# A nanobody against the helical face of peptidase M15

A protein surface that mixes oily and charged side chains poses two problems at once. A binder has to shield the nonpolar parts from water, while leaving the polar groups either solvated or paired with a suitable partner. The target here, peptidase M15 from Vibrionaceae, presents such a site: a largely helical face where leucines lie among acidic and basic residues.

Target sequence: MPIEGKYFKAHELACKCCGKHGVTQDLVNRLDLLRELWGKPIVLSSAYRCRNHPEERHKDTVGRHVQGIAVDIKYTGGELIELIALAKSLGFKGFGIAKTFLHIDLRKQDRYSVWFYN

Starting nanobody sequence: QVQLQESGGGLVQAGGSLRLSCVASGRTDNLGVQVWFRQAPGKERKFVAAILDERTRYAESVKGRFTISRDNAKNTVHLQMNSLKPEDTAVYYCHSIDANSTAEYWGKGTQVTVSS

Co-folded model of the target and the binder:
Amino acid sequence: MPIEGKYFKAHELACKCCGKHGVTQDLVNRLDLLRELWGKPIVLSSAYRCRNHPEERHKDTVGRHVQGIAVDIKYTGGELIELIALAKSLGFKGFGIAKTFLHIDLRKQDRYSVWFYN
Amino acid sequence: QVQLQESGGGLVQAGGSLRLSCVASGRTDNLGVQVWFRQAPGKERKFVAAILDERTRYAESVKGRFTISRDNAKNTVHLQMNSLKPEDTAVYYCHSIDANSTAEYWGKGTQVTVSS
Repeated sequence: MPIEGKYFKAHELACKCCGKHGVTQDLVNRLDLLRELWGKPIVLSSAYRCRNHPEERHKDTVGRHVQGIAVDIKYTGGELIELIALAKSLGFKGFGIAKTFLHIDLRKQDRYSVWFYN
Repeated sequence: QVQLQESGGGLVQAGGSLRLSCVASGRTDNLGVQVWFRQAPGKERKFVAAILDERTRYAESVKGRFTISRDNAKNTVHLQMNSLKPEDTAVYYCHSIDANSTAEYWGKGTQVTVSS
């Protein structure tokens, strides 16, 4: 049985290029809490990515989407700040900011990583 | 390195009230969200309420009847349960996530039984 949550079904969490599943249960549990705290729908633009995914196949290292510990969340406007604060309180340590989505991941480290997509 | 201990459960008639407490001890300075879950016999553990700073959230089934609150001086989270129904019968679990280390903590649970 593929891993899924109360608010995030297996097809939403699967690799969009091949349909394979790979998210961790820990990620999904924290995403469900994020959804509860957020109080409105959360739309993912990406979750698990296989090694052949267009955004992953050129990388020398295994990305956090391939490790099954990352998602990209669609957002608009000022939602960004609140989503970051909620995700931080849930133990997410990686934050990639784009104009239309927020990447969060459960990388194991003491510091927070923040970066911007072009 | 955080221990959570629930108390305040018991047997109560429908329409009655109970107040649950969850005391946190150990290294509590990085606790982020604090959550109550419940598990009825033969069912999955389900979200009841959460508190993060001043933000509170409730499952639809308890909204307007239950109130979550935090006493920072005592490192205690409370769940005030009013207008109790037999459907509220469950083991209630306190849960916390360490915002800094990704660790999560669970209490052992406290039984709430609401008789009709």

Numbering runs sequentially along each chain and follows no antibody scheme. All structures and effects on binding come from computation, with nothing measured experimentally.

At the start, the binder's V33, V35, F47 and I97 rest on target leucines L33, L37 and L90. Its CDR2 arginines, R55 and R57, hydrogen-bond to the backbone of target L37, while CDR3 reaches target R30 and K93. Each design makes one substitution in the template, meaning the best design so far, and is compared with it.

## 1. L52M

Computed binding goes down with L52M in CDR2. The leucine rests on target S89, and the longer, more flexible methionine reaches target L86 as well. Other contacts shift too. Binder V33 gains S89 and binder R57 forms a salt bridge with target E82, but binder R55 loses its packing on target L37 and L86 and its hydrogen bond to the L37 backbone. Methionine may be gaining its contact at the expense of R55. The starting design remains the template.

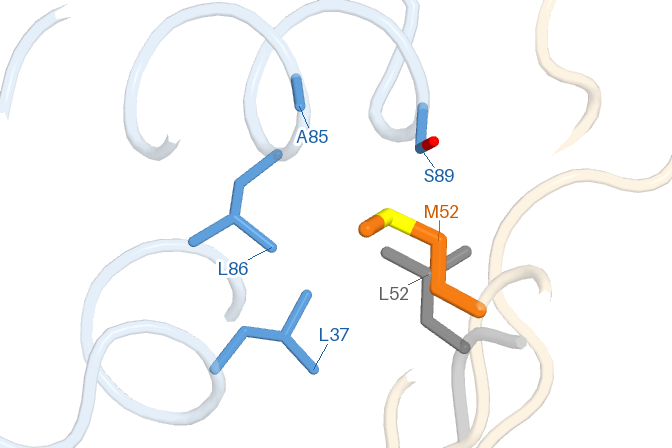
L52M is shown near target L37, L86 and S89, with the old side chain in gray, the new one in orange and target residues in blue. In every panel, a dashed line is a polar contact in that particular model; the text goes by what most predictions agree on, which may be fewer bonds.

## 2. V33F

With V33F in CDR1, the design scores far below the template. The valine packs against target L37 and L90, whereas the phenylalanine variant cannot be placed on the target with confidence. Both side chains are hydrophobic, so the likely problem is an aromatic ring too large for the space. Valine stays.

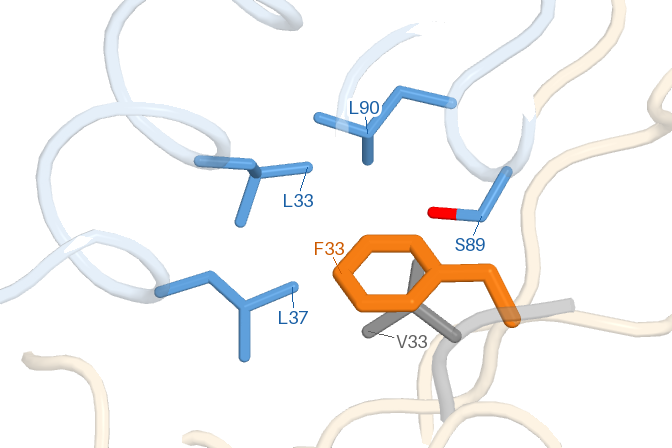
V33F is shown with target L33, L37, S89 and L90.

## 3. G32K

Predicted affinity rises when CDR1 takes G32K. Like the glycine, the lysine only grazes target S89, but its neighbor, binder V33, now packs against that serine. Replacing glycine restricts the backbone and could settle the loop, although the contacts offer no firm explanation. This design becomes the template.

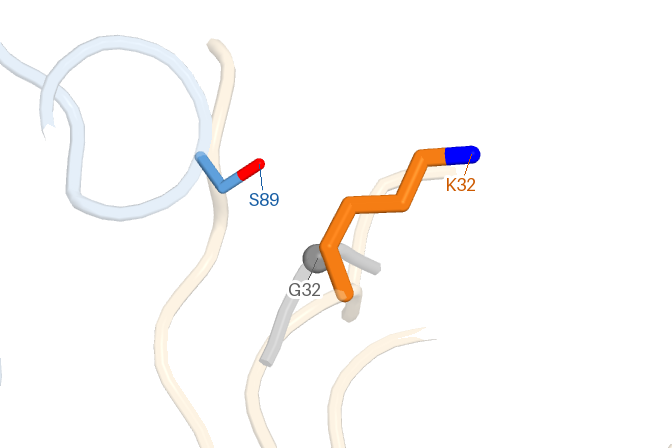
G32K is shown beside target S89.

## 4. I97N

I97N, in CDR3, sends computed binding sharply down. The isoleucine lies against target R30, L33 and L90, and asparagine barely reaches any of them. A short polar amide is probably a poor cover for leucines, which offer it no side-chain hydrogen bonds. The template keeps I97.

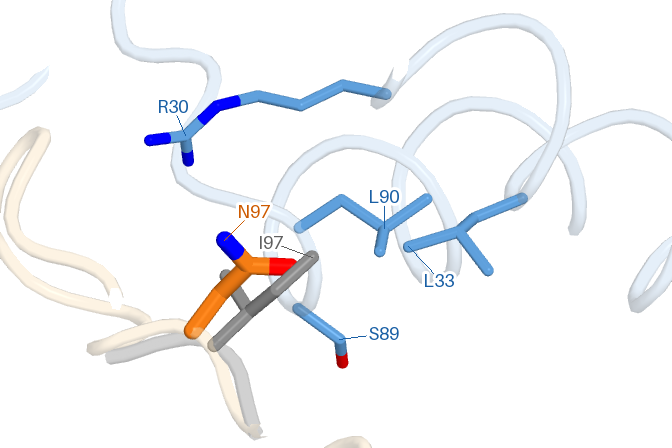
I97N is shown with target R30, L33, S89 and L90.

## 5. R57L

Predicted affinity falls steeply with R57L in CDR2. The arginine packs on target E36 and L37 and hydrogen-bonds to the L37 backbone, while the variant has no reliable modelled position on the target. Leucine keeps some nonpolar surface but lacks arginine's reach and hydrogen-bond donors, and either loss could matter. R57 is retained.

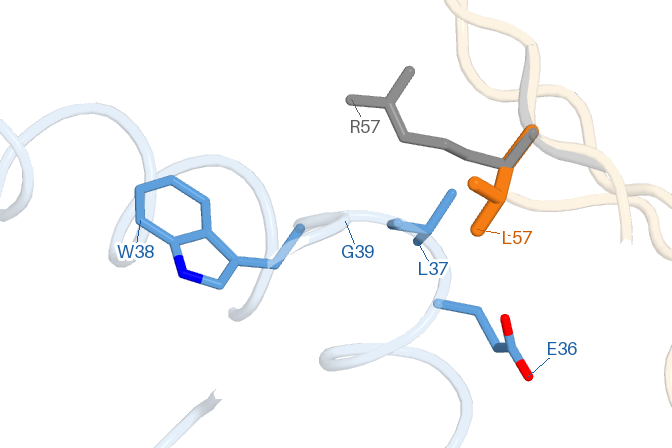
R57L is overlaid on the earlier design's pose, near target E36, L37, W38 and G39.

## 6. L52S

The L52S design scores about level with the template. Leucine here packs on target L37 and S89, while serine only brushes target L37 and L86. Binder K32 and E54 gain packing on target S89 and A85, respectively, and the backbone of binder D98 bonds to target R30. In exchange, binder V35 and A99 lose their packing, and binder R57 loses its bond to the target L37 backbone. These shifts may offset one another, and they suggest that the leucine is dispensable. The template is unchanged.

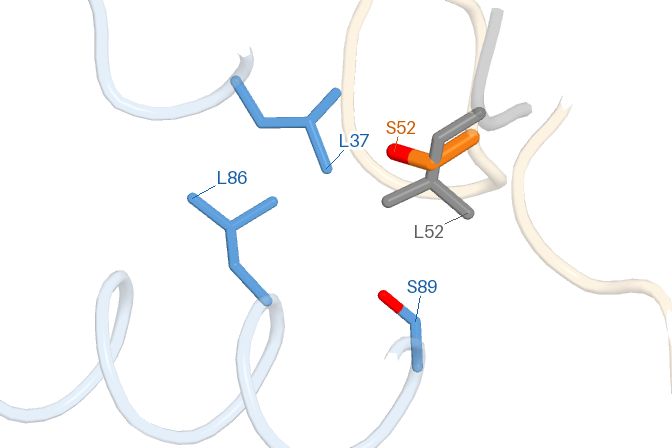
L52S is shown with target L37, L86 and S89.

## 7. L52R

Computed binding goes far down with L52R. The leucine's contacts with target L37 and S89 give way to a complex that cannot be modelled confidently. Since serine is tolerated, methionine costs something and arginine costs much more, this position seems to resist long side chains. A positive charge near binder R55 may add to the trouble. L52 stays.

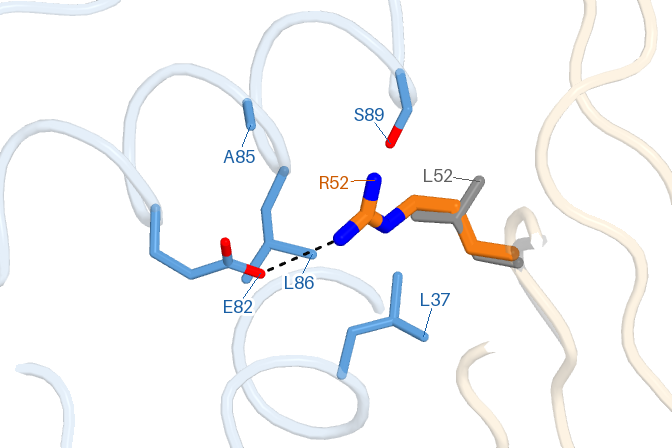
L52R is shown with target L37, E82, L86 and S89.

## 8. E104N

E104N in CDR3 scores above the template. The glutamate sits close to target D26, putting negative charges side by side, whereas the neutral asparagine hydrogen-bonds to that aspartate. Relief of repulsion and the new bond probably both help, though this substitution cannot separate them. N104 joins K32 in the template.

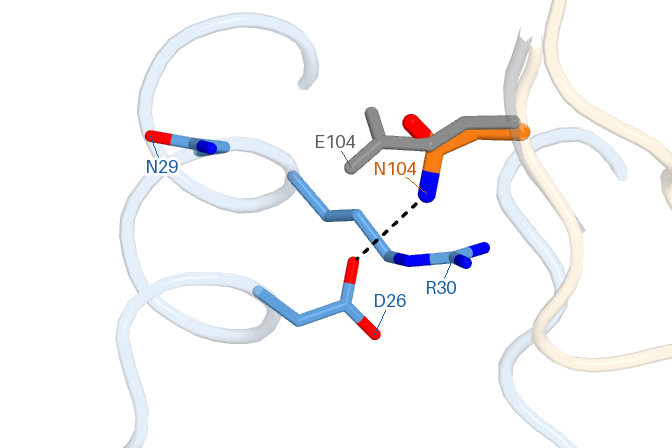
E104N is shown with target D26, N29 and R30.

## 9. N100D

Predicted affinity holds roughly steady with N100D in CDR3. Asparagine hydrogen-bonds to target K93, and aspartate instead forms a salt bridge with it, along with a hydrogen bond from the binder's backbone. Binder T102 also gains packing on target G91. Charged groups are costly to pull out of water, which may cancel the benefit of the ion pair. The template keeps N100.

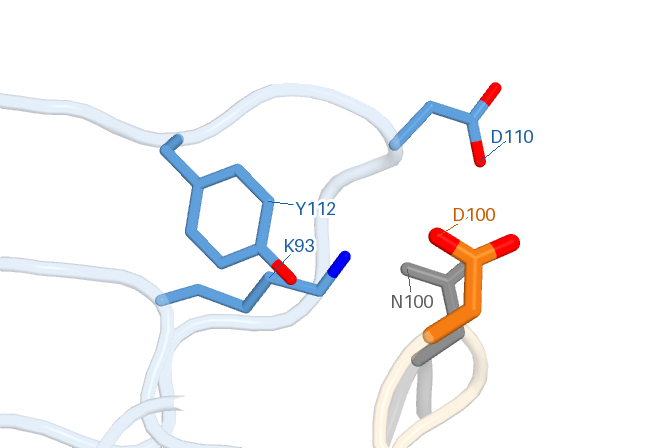
N100D is shown with target K93, D110 and Y112.

## 10. R55D

R55D in CDR2 brings a large fall in predicted affinity. The arginine packs on target L37, hydrogen-bonds to its backbone and forms a salt bridge with target E82. Aspartate makes no lasting contact with the target. It is much shorter, cannot donate the hydrogen bond and carries the same charge as E82, so several losses probably combine. R55 remains.

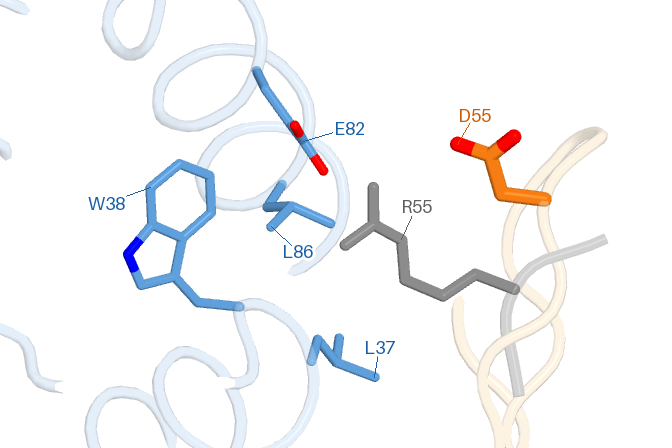
R55D is shown with target L37, W38, E82 and L86.

## 11. D98L

The design carrying D98L in CDR3 scores far below the template. Aspartate only skims target G91, and leucine does little more, skimming target S89 and G91. However, binder N100 loses a hydrogen bond to target K93. D98 may support the shape of the loop, since its direct contact is too slight to explain the result. The aspartate is kept.

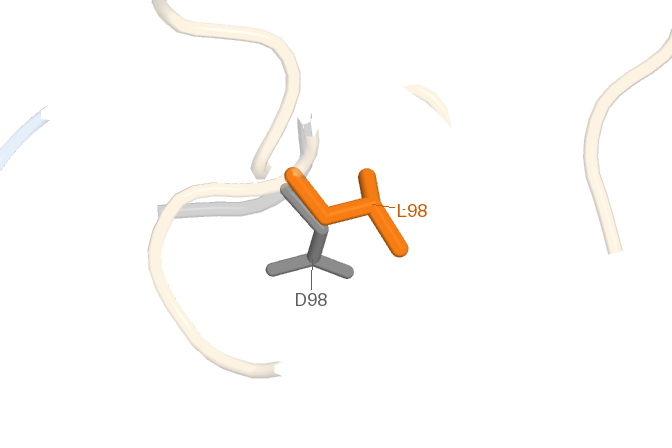
D98L is shown with no target residue close enough to be drawn.

## 12. T102A

Computed binding goes up with T102A in CDR3. Threonine hydrogen-bonds to target R30 through its backbone, so alanine can keep that bond, and it also packs on target G91. The smaller side chain may let the loop sit more snugly against the glycine. The template now carries K32, A102 and N104.

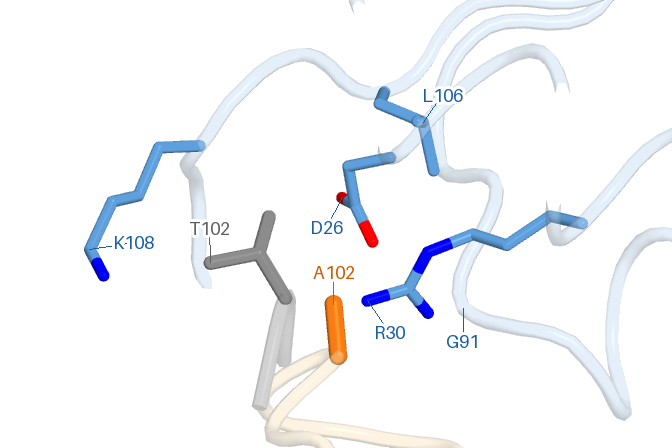
T102A is shown with target D26, R30 and G91.

## 13. R57T

With R57T, predicted affinity falls a long way. In this template the arginine hydrogen-bonds to the backbones of target E36 and L37 and packs on both residues. Threonine keeps the packing and the E36 bond but loses the L37 bond. That loss may not be the whole explanation, because the same bond disappears at little net cost in L52S. Together with R57L, the result suggests that arginine's length and charged tip suit this spot. R57 stays.

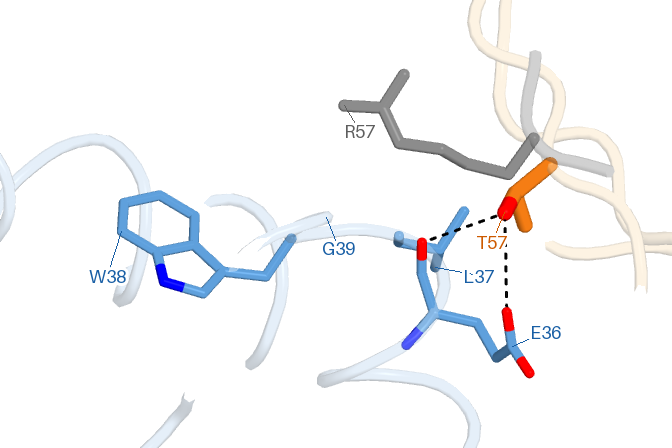
R57T is shown with target E36, L37, W38 and G39.

## 14. I97Y

Computed binding goes down heavily with I97Y. Isoleucine packs on target R30 and L90 in this template, and tyrosine adds target L33, but binder N104 loses its hydrogen bond to target D26. The bulky ring may push CDR3 out of place. Taken with I97N, this points to a preference for a medium-sized aliphatic side chain. I97 is retained.

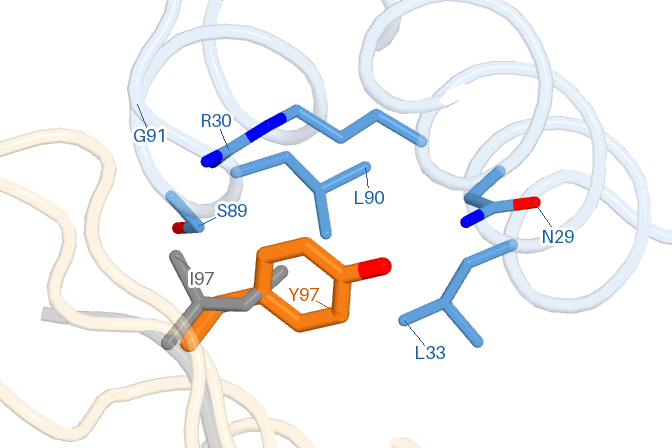
I97Y is shown with target R30, L33, L90 and G91.

## 15. N100D

On the template that now includes A102, N100D scores about the same as its parent. Both residues bond to target K93 through their backbone, and aspartate replaces asparagine's side-chain hydrogen bond with a salt bridge. As in design 9, the lysine seems equally well served by a neutral or a charged partner. N100 stays.

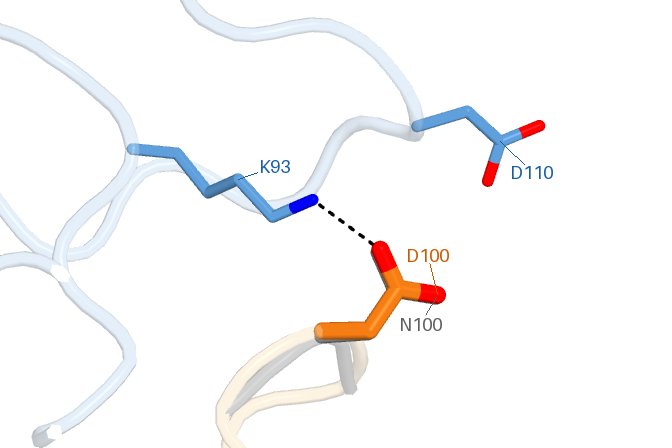
N100D is shown with target K93 and D110.

## 16. A50N

Predicted affinity falls sharply when CDR2 takes A50N. The alanine makes only glancing contact with target L37, yet the asparagine variant yields no dependable model of the complex. There may be too little room, or no polar partner, for an amide beside that leucine. The template keeps A50.

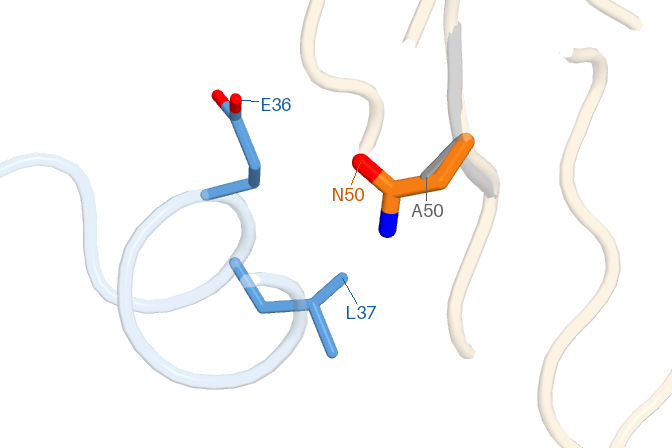
A50N is overlaid on the earlier design's pose, near target E36 and L37.

## 17. S101T

S101T in CDR3 leaves computed binding essentially unchanged. Neither serine nor threonine holds a contact with the target, so the added methyl group presumably has little to gain or disturb. S101 remains.

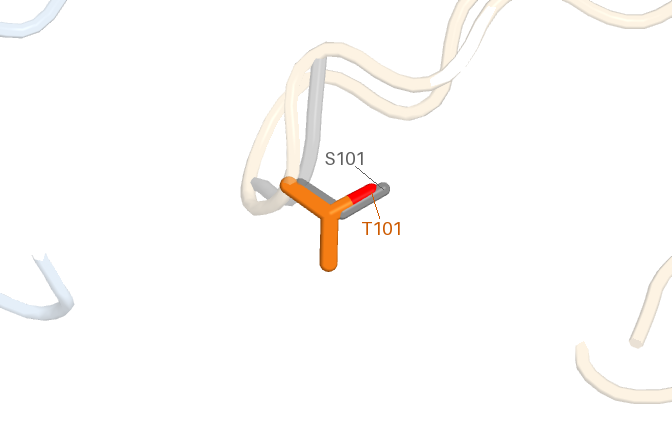
S101T is shown with no target residue near enough to appear.

## 18. H95Y

The H95Y design, altered at the base of CDR3, scores on a par with the template. Histidine just brushes target L33, while tyrosine packs against it, and binder N104 gains a hydrogen bond to target R30. The contacts do not explain why these additions bring no clear benefit. H95 is kept.

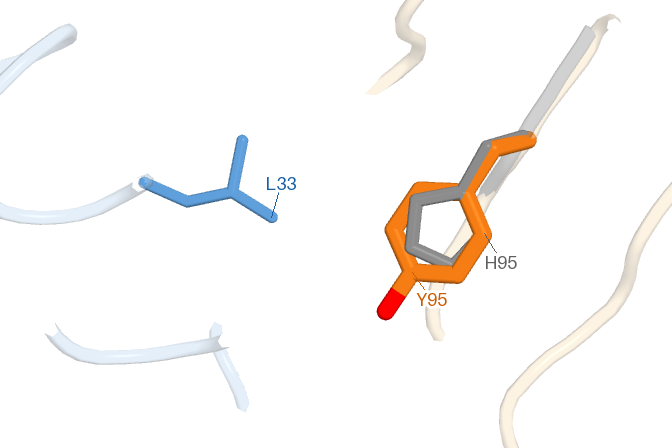
H95Y is shown beside target L33.

## The resulting nanobody

The best design is the one from design 12, combining G32K, T102A and E104N. Its predicted affinity is far above that of the starting nanobody, and its interface is modelled with confidence.

Final nanobody sequence: QVQLQESGGGLVQAGGSLRLSCVASGRTDNLKVQVWFRQAPGKERKFVAAILDERTRYAESVKGRFTISRDNAKNTVHLQMNSLKPEDTAVYYCHSIDANSAANYWGKGTQVTVSS

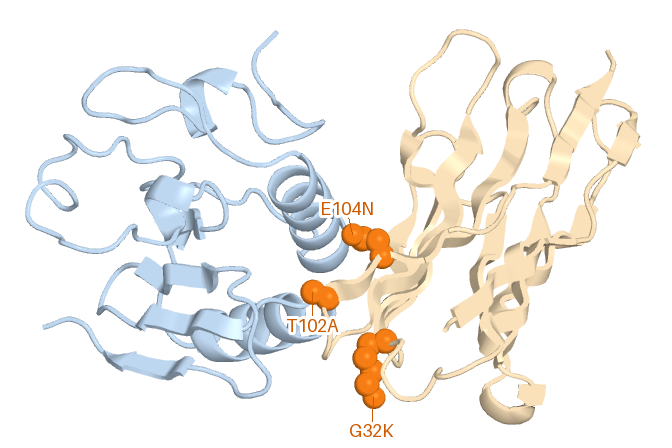
The whole final complex is shown with the target in pale blue, the binder in pale orange and the side chains that differ from the start as orange spheres.

## What this target wants from a binder

The predictions favor closely fitted nonpolar cover for target L33, L37 and L90. Binder V33 and I97 supply it, together with V35 and F47, which are not varied here. An aromatic ring at binder position 33 or 97 is strongly disfavored, as is asparagine at 50 or 97. Binder position 52 accepts leucine or serine, but the longer methionine and arginine are best avoided.

Around target E36, L37 and E82, the predictions favor arginine at binder positions 55 and 57. Both donate hydrogen bonds to the target's backbone, and R55 also pairs with E82. Every shorter replacement tried carries a large computed cost.

Along the binder's CDR3, the predictions favor neutral asparagine over glutamate at 104, facing target D26, and a small alanine at 102, beside target G91. Either asparagine or aspartate at binder position 100 suits target K93. Binder residues that scarcely touch the target also count: lysine is preferred to glycine at 32, and aspartate to leucine at 98. Overall, computed binding here appears to depend more on fit and compatible charge than on added bulk or extra contacts.